The target was a DUF2605 domain-containing protein from Cyanobacteriota, possibly a single domain of it: MFSSDLPEPDLLKTVLLPLLEDFQYWFGRSRSLLESEEITFLSQDQQADLLARVCQAQQEVMAAQALFNATDGQVGVETAALMPWHQLVTECWQVGMRLRTEKSRS

The starting antibody Fv (each chain numbered sequentially, with heavy and light residues prefixed H: and L: and target residues unprefixed) was: VH: EVQLVQSGAEVKKPGASVKVSCKASGYTLTDYNIHWVRQAPGQGLEWIGYINPKDGSTTYRRKFQGRVTMTADTSTSTVYMELSSLRSEDTAVYYCARDEHILHALAYWGQGTLVTVSS VL: DVQVTQSPSSLSASVGDRVTITCRSSQSVLNFYGYHRLSWYLHKPGKAPQLLIYEAKNRASGVPDRFSGSGSGTDFTLTISSLQPEDFATYYCQQEVLHIITFGQGTKVEIK

Backbone model:
């Protein structure tokens, strides 16, 4: 059930579209990291699992972008649906930061 | 090990175009974005944009939109930047640089390509 | 586009001096995930730029510990705790907002 408090379509485009583009960007970068680097502090299974989760999230964001664009911004994304994506990007940031720090110590 | 090797210096007349190449070695080109940055004589560094060689997508600084085109040839591990409608203000050393995935930091740079635009 | 201003534009200092360079962005460089999207570079004539600091405070590989970065939001500082002769260079901050990179105008450091 949606209330009359839903944002106007122009506000959704102004806020949601850049956020979806940002998720897509960072999932793309995270995927590249996980495909190109051996993450020495993760097991092979842990790295494969993280990569699979990133690939799945990338597909989900892509589908949300397509729907948002196809409906000219009339269909939004619930804040609670965005939380798993935000958490996953944060996880990938932590991995990337740690990997860079460990390479710097070498 | 990671190296970015750029094409040689160019001299161009106003109104012409220039295409600078950046050949990557020591890694798989499609795994990293390539940025282009220039420095005009006596000026600071100026970011132009980047290309994702995996899918060819690009992002350009607004001032260059419409004059710059970046492309990638994965079969030769090379990216290109073409700048059209050259003016004397485009005289600069042009660098390609690989960003480091999540960090948005440019740790590996090409040697630079001097482009001189003179009448 | 985001404006990034460094100060000073130039300075002269002696070997051993503490040098401080500031970088101010017209917008916060704190991203959706709580990370500051700011880096510092050293650039000498005839050479490619060299990454010194990434994400505001982390030294890049091989960078001496006399270089440090600090700050948050819109205001950032590069500090050279004891200037060495090889530190003569121009220093740039670099920020990113929504995938658009902007460099500061540069700070030229000259050794007396």
């Amino acid at each position: 059930m949606f209330s009359s408090d839903l944002p106007e379509p122009d506000l959704l485009k102004t806020v949601l579209l850049p956020l979806l583009e940002d998720f897509q960007y960072w999932f793309g970068r995270s995927r590249s990291l996980l495909e190109s680097e051996e993450i020495t502090f993760l097991s092979q299974d842990q790295q494969a699992d993280l990569l699979a989760r990133v690939c799945q999230a990338q597909q989900e964001v892509m589908a949300a972008q397509a729907l948002f664009n196809a409906t000219d911004g009339q269909v939004g994304v619930e804040t609670a649906a965005l939380m798993p994506w935000h958490q996953l990007v944060t996880e990938c940031w932590q991995v990337g930061m740690r990997l860079r720090t460990e390479k710097s110590r070498s | 090990e990671v190296q970015l090797v750029q094409s040689g210096a160019e001299v161009k007349k106003p109104g012409a175009s220039v295409k600078v190449s950046c050949k990557a070695s020591g890694y798989t080109l499609t795994d990293y974005n390539i940025h282009w940055v220039r420095q005009a004589p006596g000026q600071g560094l100026e970011w132009i944009g980047y290309i994702n060689p995996k899918d060819g997508s690009t992002t350009y600084r607004r001032k260059f939109q419409g004059r710059v085109t970046m492309t990638a040839d994965t079969s030769t591990s090379t990216v290109y930047m073409e700048l059209s409608s050259l003016r004397s203000e485009d005289t600069a050393v042009y660098y390609c640089a690989r960003d480091e995935h999540i960090l948005h930091a440019l740790a590996y740079w090409g040697q630079g390509t001097l482009v001189t635009v003179s009448s | 586009d985001v404006q990034v201003t460094q100060s000073p534009s130039s300075l002269s200092a002696s070997v051993g001096d503490r040098v401080t360079i500031t970088c101010r962005s017209s917008q916060s460089v704190l991203n959706f995930y709580g990370y500051h999207r700011l880096s510092w570079y050293l650039h000498k004539p005839g050479k490619a730029p060299q990454l010194l600091i990434y994400e505001a405070k982390n030294r890049a590989s091989g960078v001496p510990d006399r270089f440090s970065g600090s700050g948050s939001g819109t205001d950032f500082t590069l500090t050279i705790s004891s200037l060495q002769p090889e530190d003569f260079a121009t220093y740039y901050c670099q920020q990113e907002v929504l995938h658009i990179i902007t460099f500061g105008q540069g700070t030229k450091v000259e050794i007396k």

All structures and binding effects described here were computed, not measured, and would have to be confirmed by experiment.

## Design 1: H:D99R

H:D99R, in CDR-H3, was predicted to be severely damaging relative to the starting design. H:Asp99 had formed a salt bridge with the target's Arg29, whereas the variant could not be placed reliably on the target. Reversing the charge probably turned an attraction into a repulsion, and the mutation was dropped.

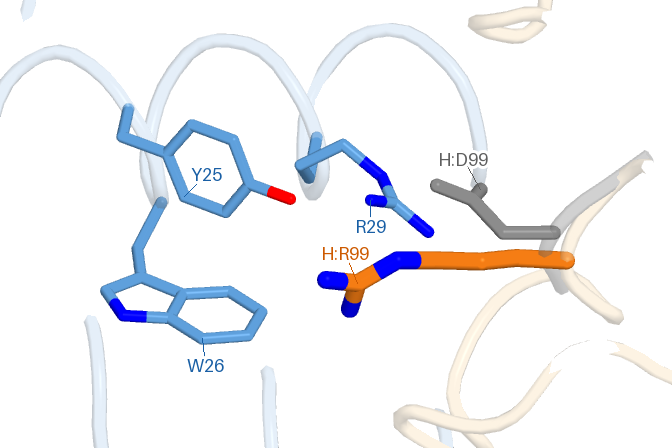
H:D99R laid onto the earlier pose, with the old side chain in gray, the new one in orange and target Tyr25, Trp26 and Arg29 in blue. These views use one predicted model apiece and draw its polar contacts as dashes; the text counts only contacts that most of the models share.

## Design 2: H:D99Y

H:D99Y also came out far behind the starting design in the prediction, again without a dependable binding pose. Tyrosine is neutral, so repulsion alone could not account for both results. Loss of the salt bridge to Arg29, perhaps compounded by a bulkier side chain, was the likelier common cause.

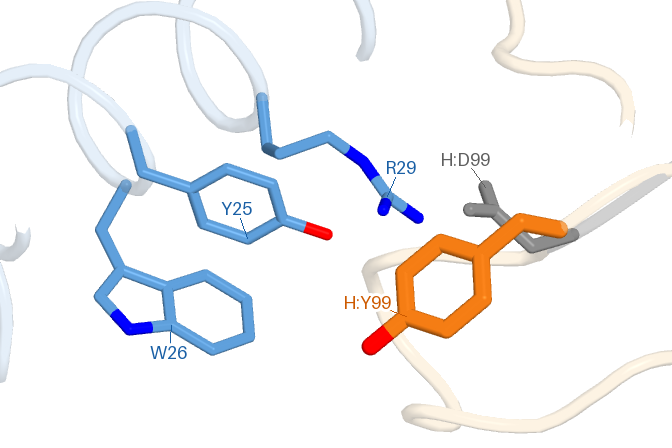
H:D99Y laid onto the earlier pose, beside target Tyr25, Trp26 and Arg29.

## Design 3: L:S61T

L:S61T, in CDR-L2, was predicted to be tolerated but did not displace the starting design. Serine and threonine, both small hydroxyl residues, only grazed the target's Ser104, so the added methyl group presumably had little to act on. Elsewhere, L:Arg37 lost its packing on Trp93 at no evident cost.

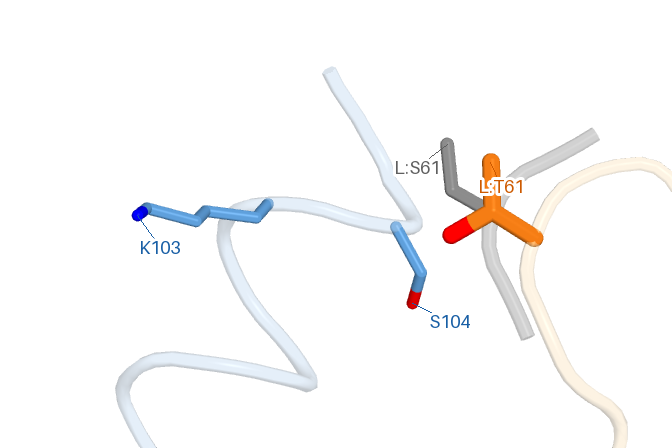
L:S61T near target Lys103 and Ser104.

## Design 4: L:F32N/L:E55H/L:H99F

L:F32N/L:E55H/L:H99F, spanning the three light-chain CDRs, was expected to reduce affinity sharply. In the starting design, L:Phe32 had packed against Leu19 and Asp22, L:Glu55 had rested on Met97, and L:His99 had hydrogen-bonded to Asp22 while contacting Tyr25. The variant had no trustworthy pose. Asparagine offers less nonpolar surface than phenylalanine, and phenylalanine cannot replace histidine's hydrogen bond, but the loss could not be assigned to any one mutation.

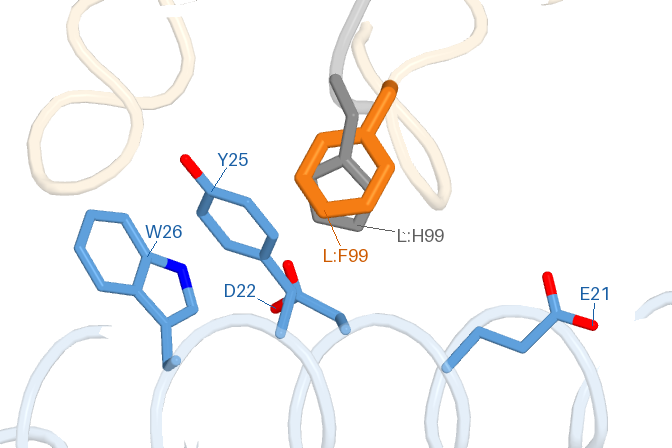
L:H99F with target Glu21, Asp22, Tyr25 and Trp26.

## Design 5: L:L98R

L:L98R, in CDR-L3, came out level with the starting design in the prediction and was not kept. L:Leu98 had only brushed the target's Asp22, and the arginine made no consistent target contact. Placing a positive charge near an acidic residue was thus not enough to produce a salt bridge.

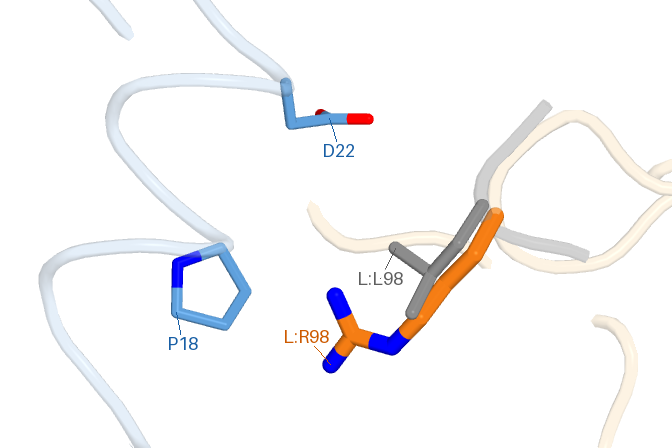
L:L98R near target Pro18 and Asp22.

## Design 6: L:F32R/L:Y33F/L:H99Y

The L:F32R/L:Y33F/L:H99Y variant was predicted to bind more weakly than the starting design. All three original residues had contacted Asp22, with L:Tyr33 and L:His99 hydrogen-bonding to it. L:Tyr33, in CDR-L1, had also lain against Phe23, Trp26, His86, Val89 and Trp93. The network around Asp22 may have been disturbed, but the pose was too uncertain to show this, and the individual effects could not be separated.

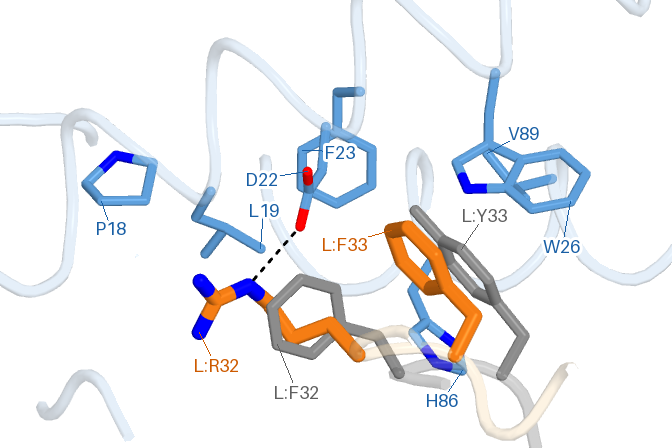
L:Y33F and L:F32R among target Leu19, Asp22, Phe23, Trp26 and His86.

## Design 7: L:A60D

L:A60D, in CDR-L2, was expected to enhance affinity, and the variant became the running best. L:Ala60 had made no persistent contact with the target, whereas the aspartate formed a salt bridge with Arg100, already a partner of H:Glu100. This added charge pairing at a previously idle position plausibly explained the gain, which came even though L:Arg37 no longer packed on Trp93.

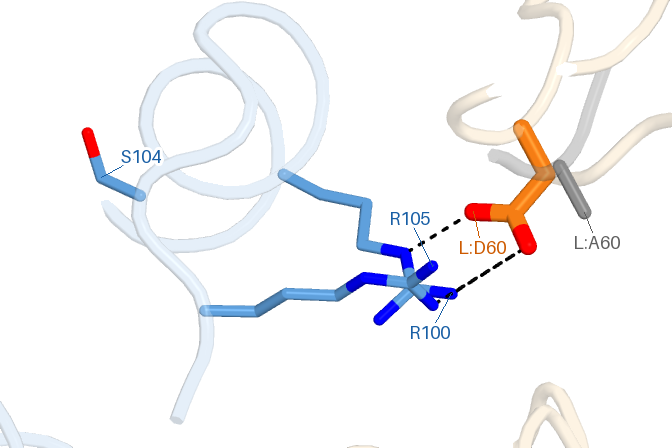
L:A60D with target Arg100, Ser104 and Arg105.

## Design 8: L:Y35L

L:Y35L, in CDR-L1, was predicted to be tolerated, leaving the running best unchanged. L:Tyr35 had covered Trp93 and Met97, while the smaller leucine reached only Trp93. Meanwhile, L:Tyr54 gained contact with Met97 and H:Leu103 with Gly96. An aliphatic side chain appeared adequate here, possibly because other residues made up the lost packing.

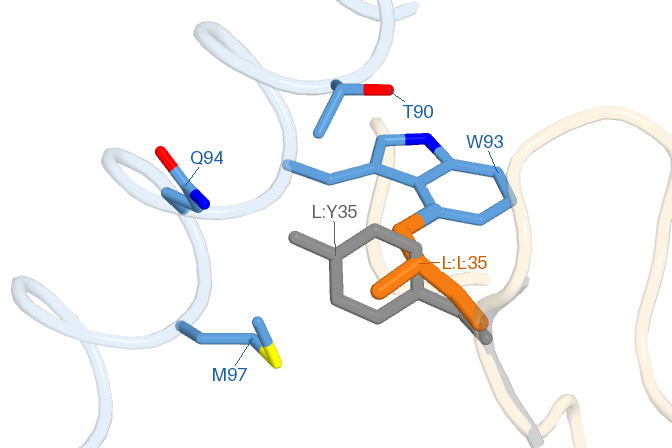
L:Y35L beside target Thr90, Trp93, Gln94 and Met97.

## Design 9: L:Y33F

L:Y33F on its own came out behind the running best in the prediction. Removing the hydroxyl abolished the hydrogen bond to Asp22. The ring stayed against Phe23, Trp26 and His86, and a backbone hydrogen bond to His86 appeared, but packing on Asp22, Val89 and Trp93 was lost. Among other shifts, H:His104 lost its hydrogen bond to Tyr25. The hydroxyl probably both engaged Asp22 and helped seat the ring.

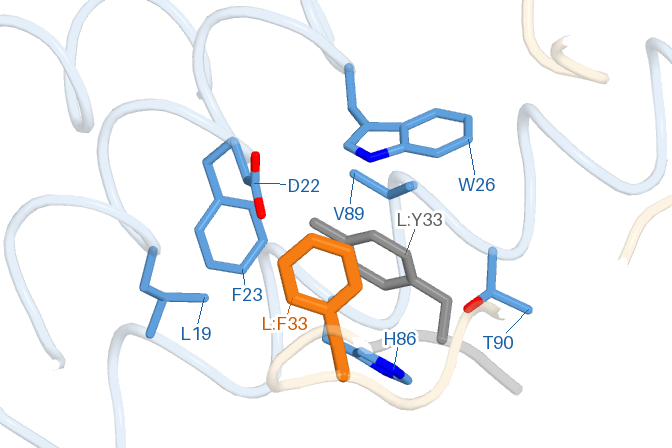
L:Y33F among target Asp22, Phe23, Trp26, His86 and Val89.

## Design 10: H:Y50K/H:L103R/L:S61G

H:Y50K/H:L103R/L:S61G was predicted to be highly damaging, and no reliable complex emerged. In the running best, H:Tyr50 of CDR-H2 had packed against Tyr25 and H:Leu103 of CDR-H3 against Met97 and Arg100, while L:Ser61 had no stable contact. Two packing residues thus became positively charged, one of them beside a target arginine. This was a plausible cause, although none of these mutations was tested alone.

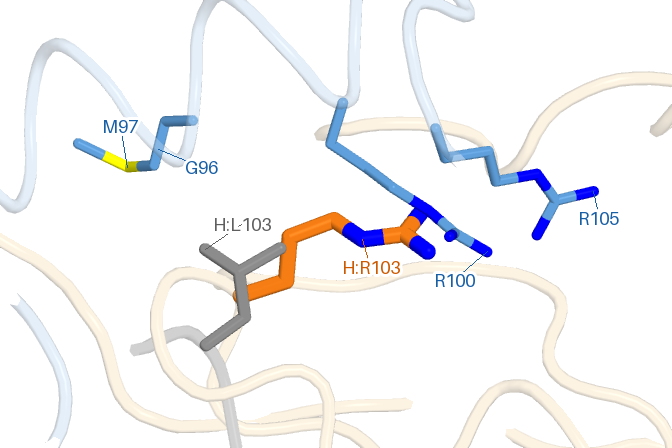
H:L103R laid onto the earlier pose, near target Gly96, Met97, Arg100 and Arg105.

## Design 11: H:H104F

H:H104F, in CDR-H3, left predicted affinity essentially unchanged and was not carried forward. H:His104 had hydrogen-bonded to Tyr25 and packed against both Tyr25 and Trp26, whereas phenylalanine retained only the Trp26 contact. The hydrogen bond therefore seemed dispensable, or its loss was offset by a more hydrophobic ring.

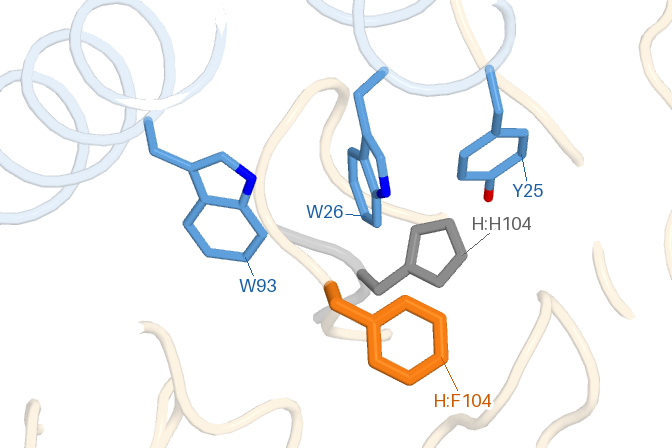
H:H104F with target Tyr25, Trp26 and Trp93.

## Design 12: L:E96L

L:E96L, in CDR-L3, was predicted to be tolerated without improving on the running best. Leucine packed against Trp26, which the glutamate had scarcely reached. Elsewhere, hydrogen bonds appeared between H:Asp31 and Ser32 and between H:His101 and Glu37, and L:Arg37 replaced L:Asn31 against Trp93. The contacts did not explain the lack of benefit.

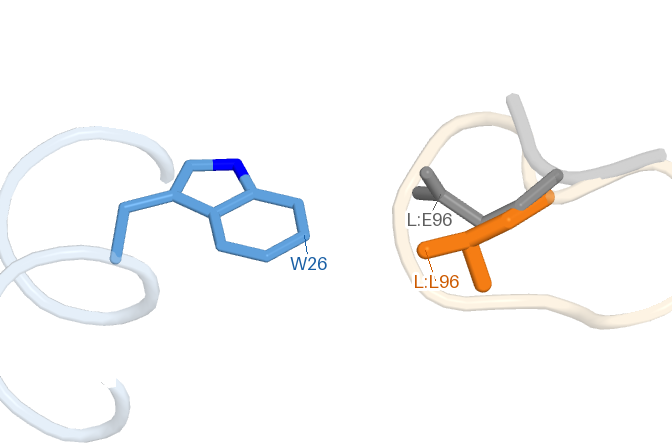
L:E96L beside target Trp26.

## Design 13: H:H104I

H:H104I came out ahead in the prediction and joined L:A60D in the running best. Like phenylalanine, isoleucine kept the packing on Trp26 and gave up the interactions with Tyr25. L:Tyr54 gained contact with Met97, while CDR-L1 lost some packing on Trp93 and Asp22. The contacts did not clearly show why isoleucine outperformed phenylalanine, though its compact, branched shape may have fitted better beside Trp26 than either ring.

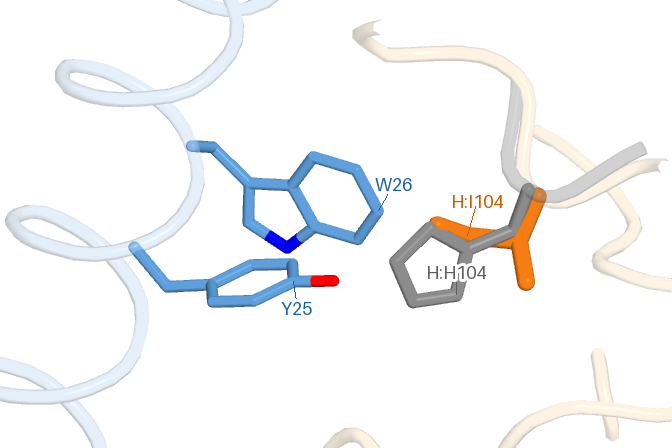
H:H104I with target Tyr25 and Trp26.

## Design 14: L:F32E/L:E55W/L:H99M

The L:F32E/L:E55W/L:H99M variant was predicted to bind far more weakly than the running best. L:Phe32 had contacted Leu19, Phe23 and His86, but glutamate held no lasting contact. L:Met99 stayed against Tyr25 without histidine's hydrogen bond to Asp22, and L:Tyr33 also lost its bond to that residue. L:Trp55 kept the Met97 contact and added Trp93, and L:Glu96 engaged Tyr25. A negative charge near Asp22 and the lost hydrogen bonds may have outweighed these additions, though the mutations were not tested separately.

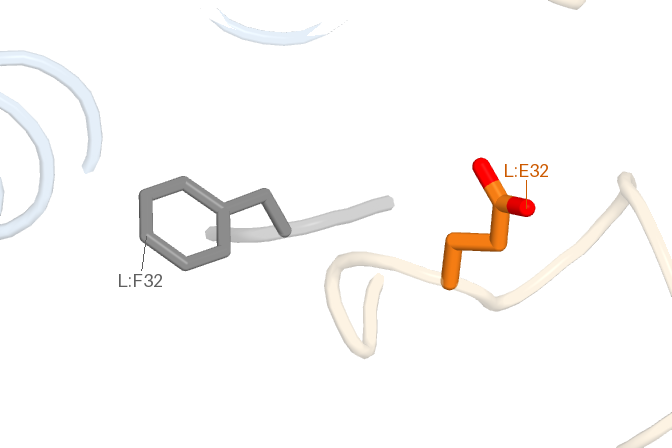
L:F32E, with the old binder laid onto the new pose and no target residue near enough to be drawn.

## Design 15: H:D31S

H:D31S, in CDR-H1, was expected to have little effect on affinity and was not retained. Aspartate had rested against Ser36, whereas serine made a backbone hydrogen bond to Ser32. The light chain gained some packing on Met97 and Trp93. One modest contact apparently substituted for another, suggesting that this position did not need a negative charge.

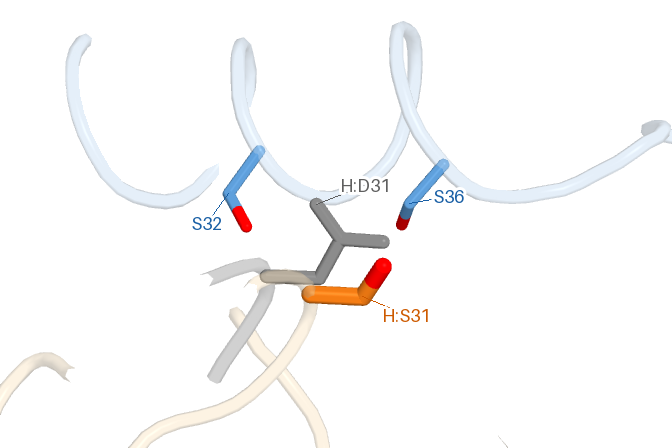
H:D31S near target Ser32 and Ser36.

## Design 16: H:N33R

H:N33R, in CDR-H1, was expected to reduce affinity. Asparagine had made only glancing contact with Arg29, while arginine formed a salt bridge with Asp22 and engaged Tyr25 through packing and a backbone hydrogen bond. However, the binder shifted on the target. Although other contacts formed, H:Asp31 left Ser36, H:Tyr32 lost its hydrogen bond to Glu37, and H:Lys54 lost its salt bridge to Glu35. The rearrangement probably cost more than the new interactions supplied.

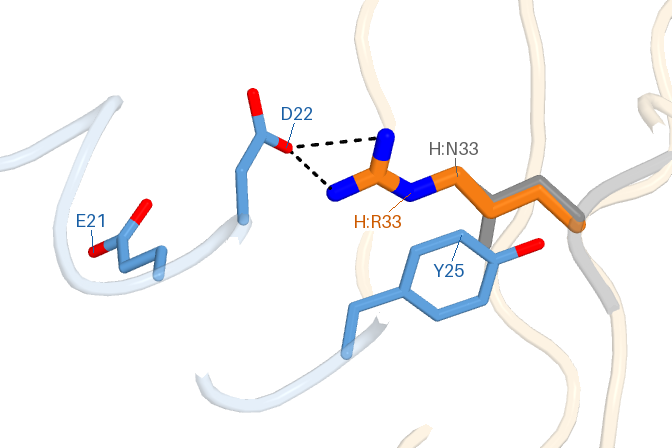
H:N33R with target Glu21, Asp22 and Tyr25, the old binder laid onto the new pose.

## Design 17: L:F32R

L:F32R alone, in CDR-L1, was predicted to be advantageous and was added to the running best. Arginine preserved phenylalanine's packing on Leu19 and backbone hydrogen bond to His86. It gave up packing on Phe23 and His86 but formed a salt bridge with Asp22, against which L:His99 also packed again. Its long aliphatic stem and charged tip seemed suited to this partly nonpolar, partly acidic patch. The setback in design 6 therefore probably reflected the accompanying mutations or the different background.

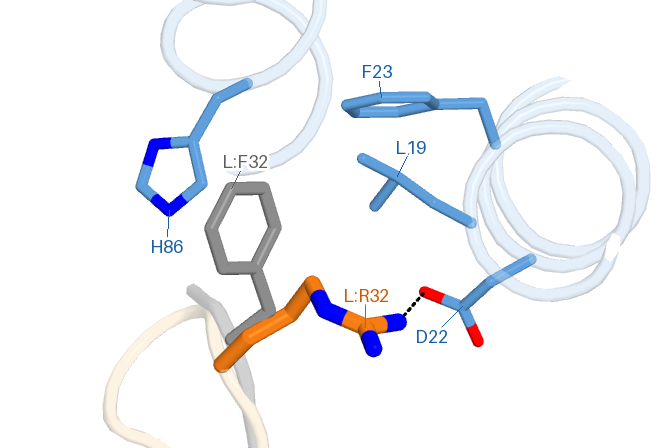
L:F32R with target Leu19, Asp22, Phe23 and His86.

## Design 18: H:H101N/H:A105I/L:R37P

The H:H101N/H:A105I/L:R37P variant was predicted to bind more tightly and became the running best. In CDR-H3, H:Asn101 kept histidine's hydrogen bonds to Arg29 (through the backbone) and Ser36 and its packing on Ser32 and Leu33, but not the hydrogen bond to Ser32. H:Ile105 packed against Arg100, where alanine had made no regular contact. In CDR-L1, L:Pro37 only skimmed Trp93, on which arginine had packed. H:Tyr32, H:Ile102 and H:Leu103 gained contacts with Ser36, Ser30 and Trp93, respectively. Fuller CDR-H3 packing may have driven the gain, but no single mutation could be credited.

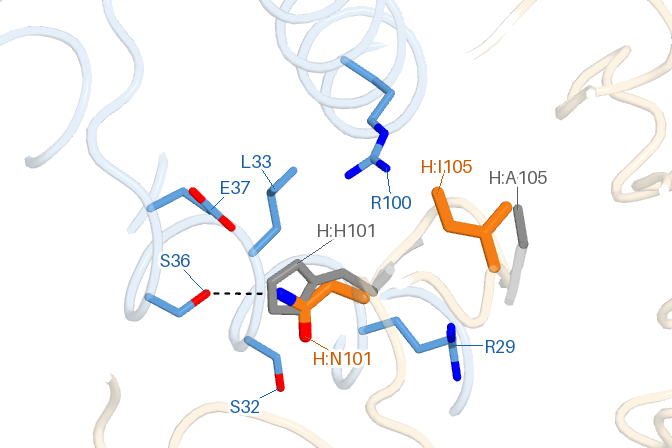
H:H101N and H:A105I with target Arg29, Ser32, Leu33, Ser36 and Arg100.

## Overall result and target preferences

Design 18 was the best overall and came out far ahead of the starting design in the prediction, with a confidently modelled interface. It carried H:H101N/H:H104I/H:A105I/L:F32R/L:R37P/L:A60D, giving the sequence: VH: EVQLVQSGAEVKKPGASVKVSCKASGYTLTDYNIHWVRQAPGQGLEWIGYINPKDGSTTYRRKFQGRVTMTADTSTSTVYMELSSLRSEDTAVYYCARDENILIILAYWGQGTLVTVSS VL: DVQVTQSPSSLSASVGDRVTITCRSSQSVLNRYGYHPLSWYLHKPGKAPQLLIYEAKNRDSGVPDRFSGSGSGTDFTLTISSLQPEDFATYYCQQEVLHIITFGQGTKVEIK

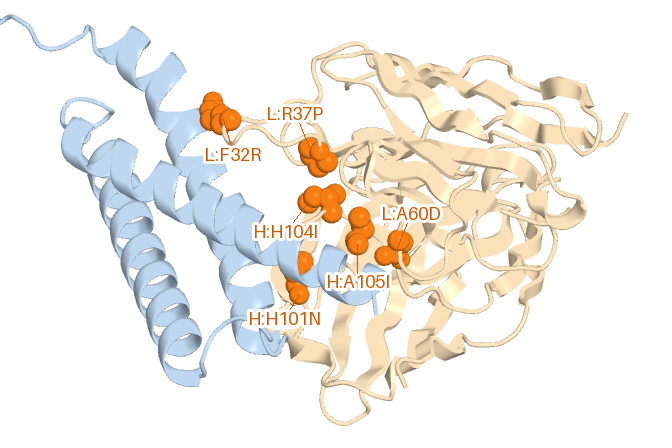
The final complex, with the target in pale blue, the binder in pale orange and side chains that differ from the start as orange spheres.

On this largely helical surface, the predictions favored a hydrophobic center flanked by matched charges. H:Ile102, H:Leu103, H:Ile104 and L:Tyr33 covered the patch formed by Trp26, Trp93 and Met97, with isoleucine preferred over histidine or phenylalanine at H:104. The target's arginines were best met by acidic residues, namely H:Asp99 for Arg29 and L:Asp60, alongside H:Glu100, for Arg100. Asp22 was best served by arginine at L:32 and by hydrogen bonds from L:Tyr33 and L:His99. The single mutations at H:31, L:35, L:61, L:96 and L:98 made little difference.

The predictions disfavored a bulky neutral or basic replacement for H:Asp99, removal of the L:Tyr33 hydroxyl, and an arginine at H:33 that gained a salt bridge while displacing the binder from Glu35, Ser36 and Glu37. Combinations that replaced L:His99 or put positive charges at H:50 and H:103 also fell behind, although the individual contributions remained unresolved.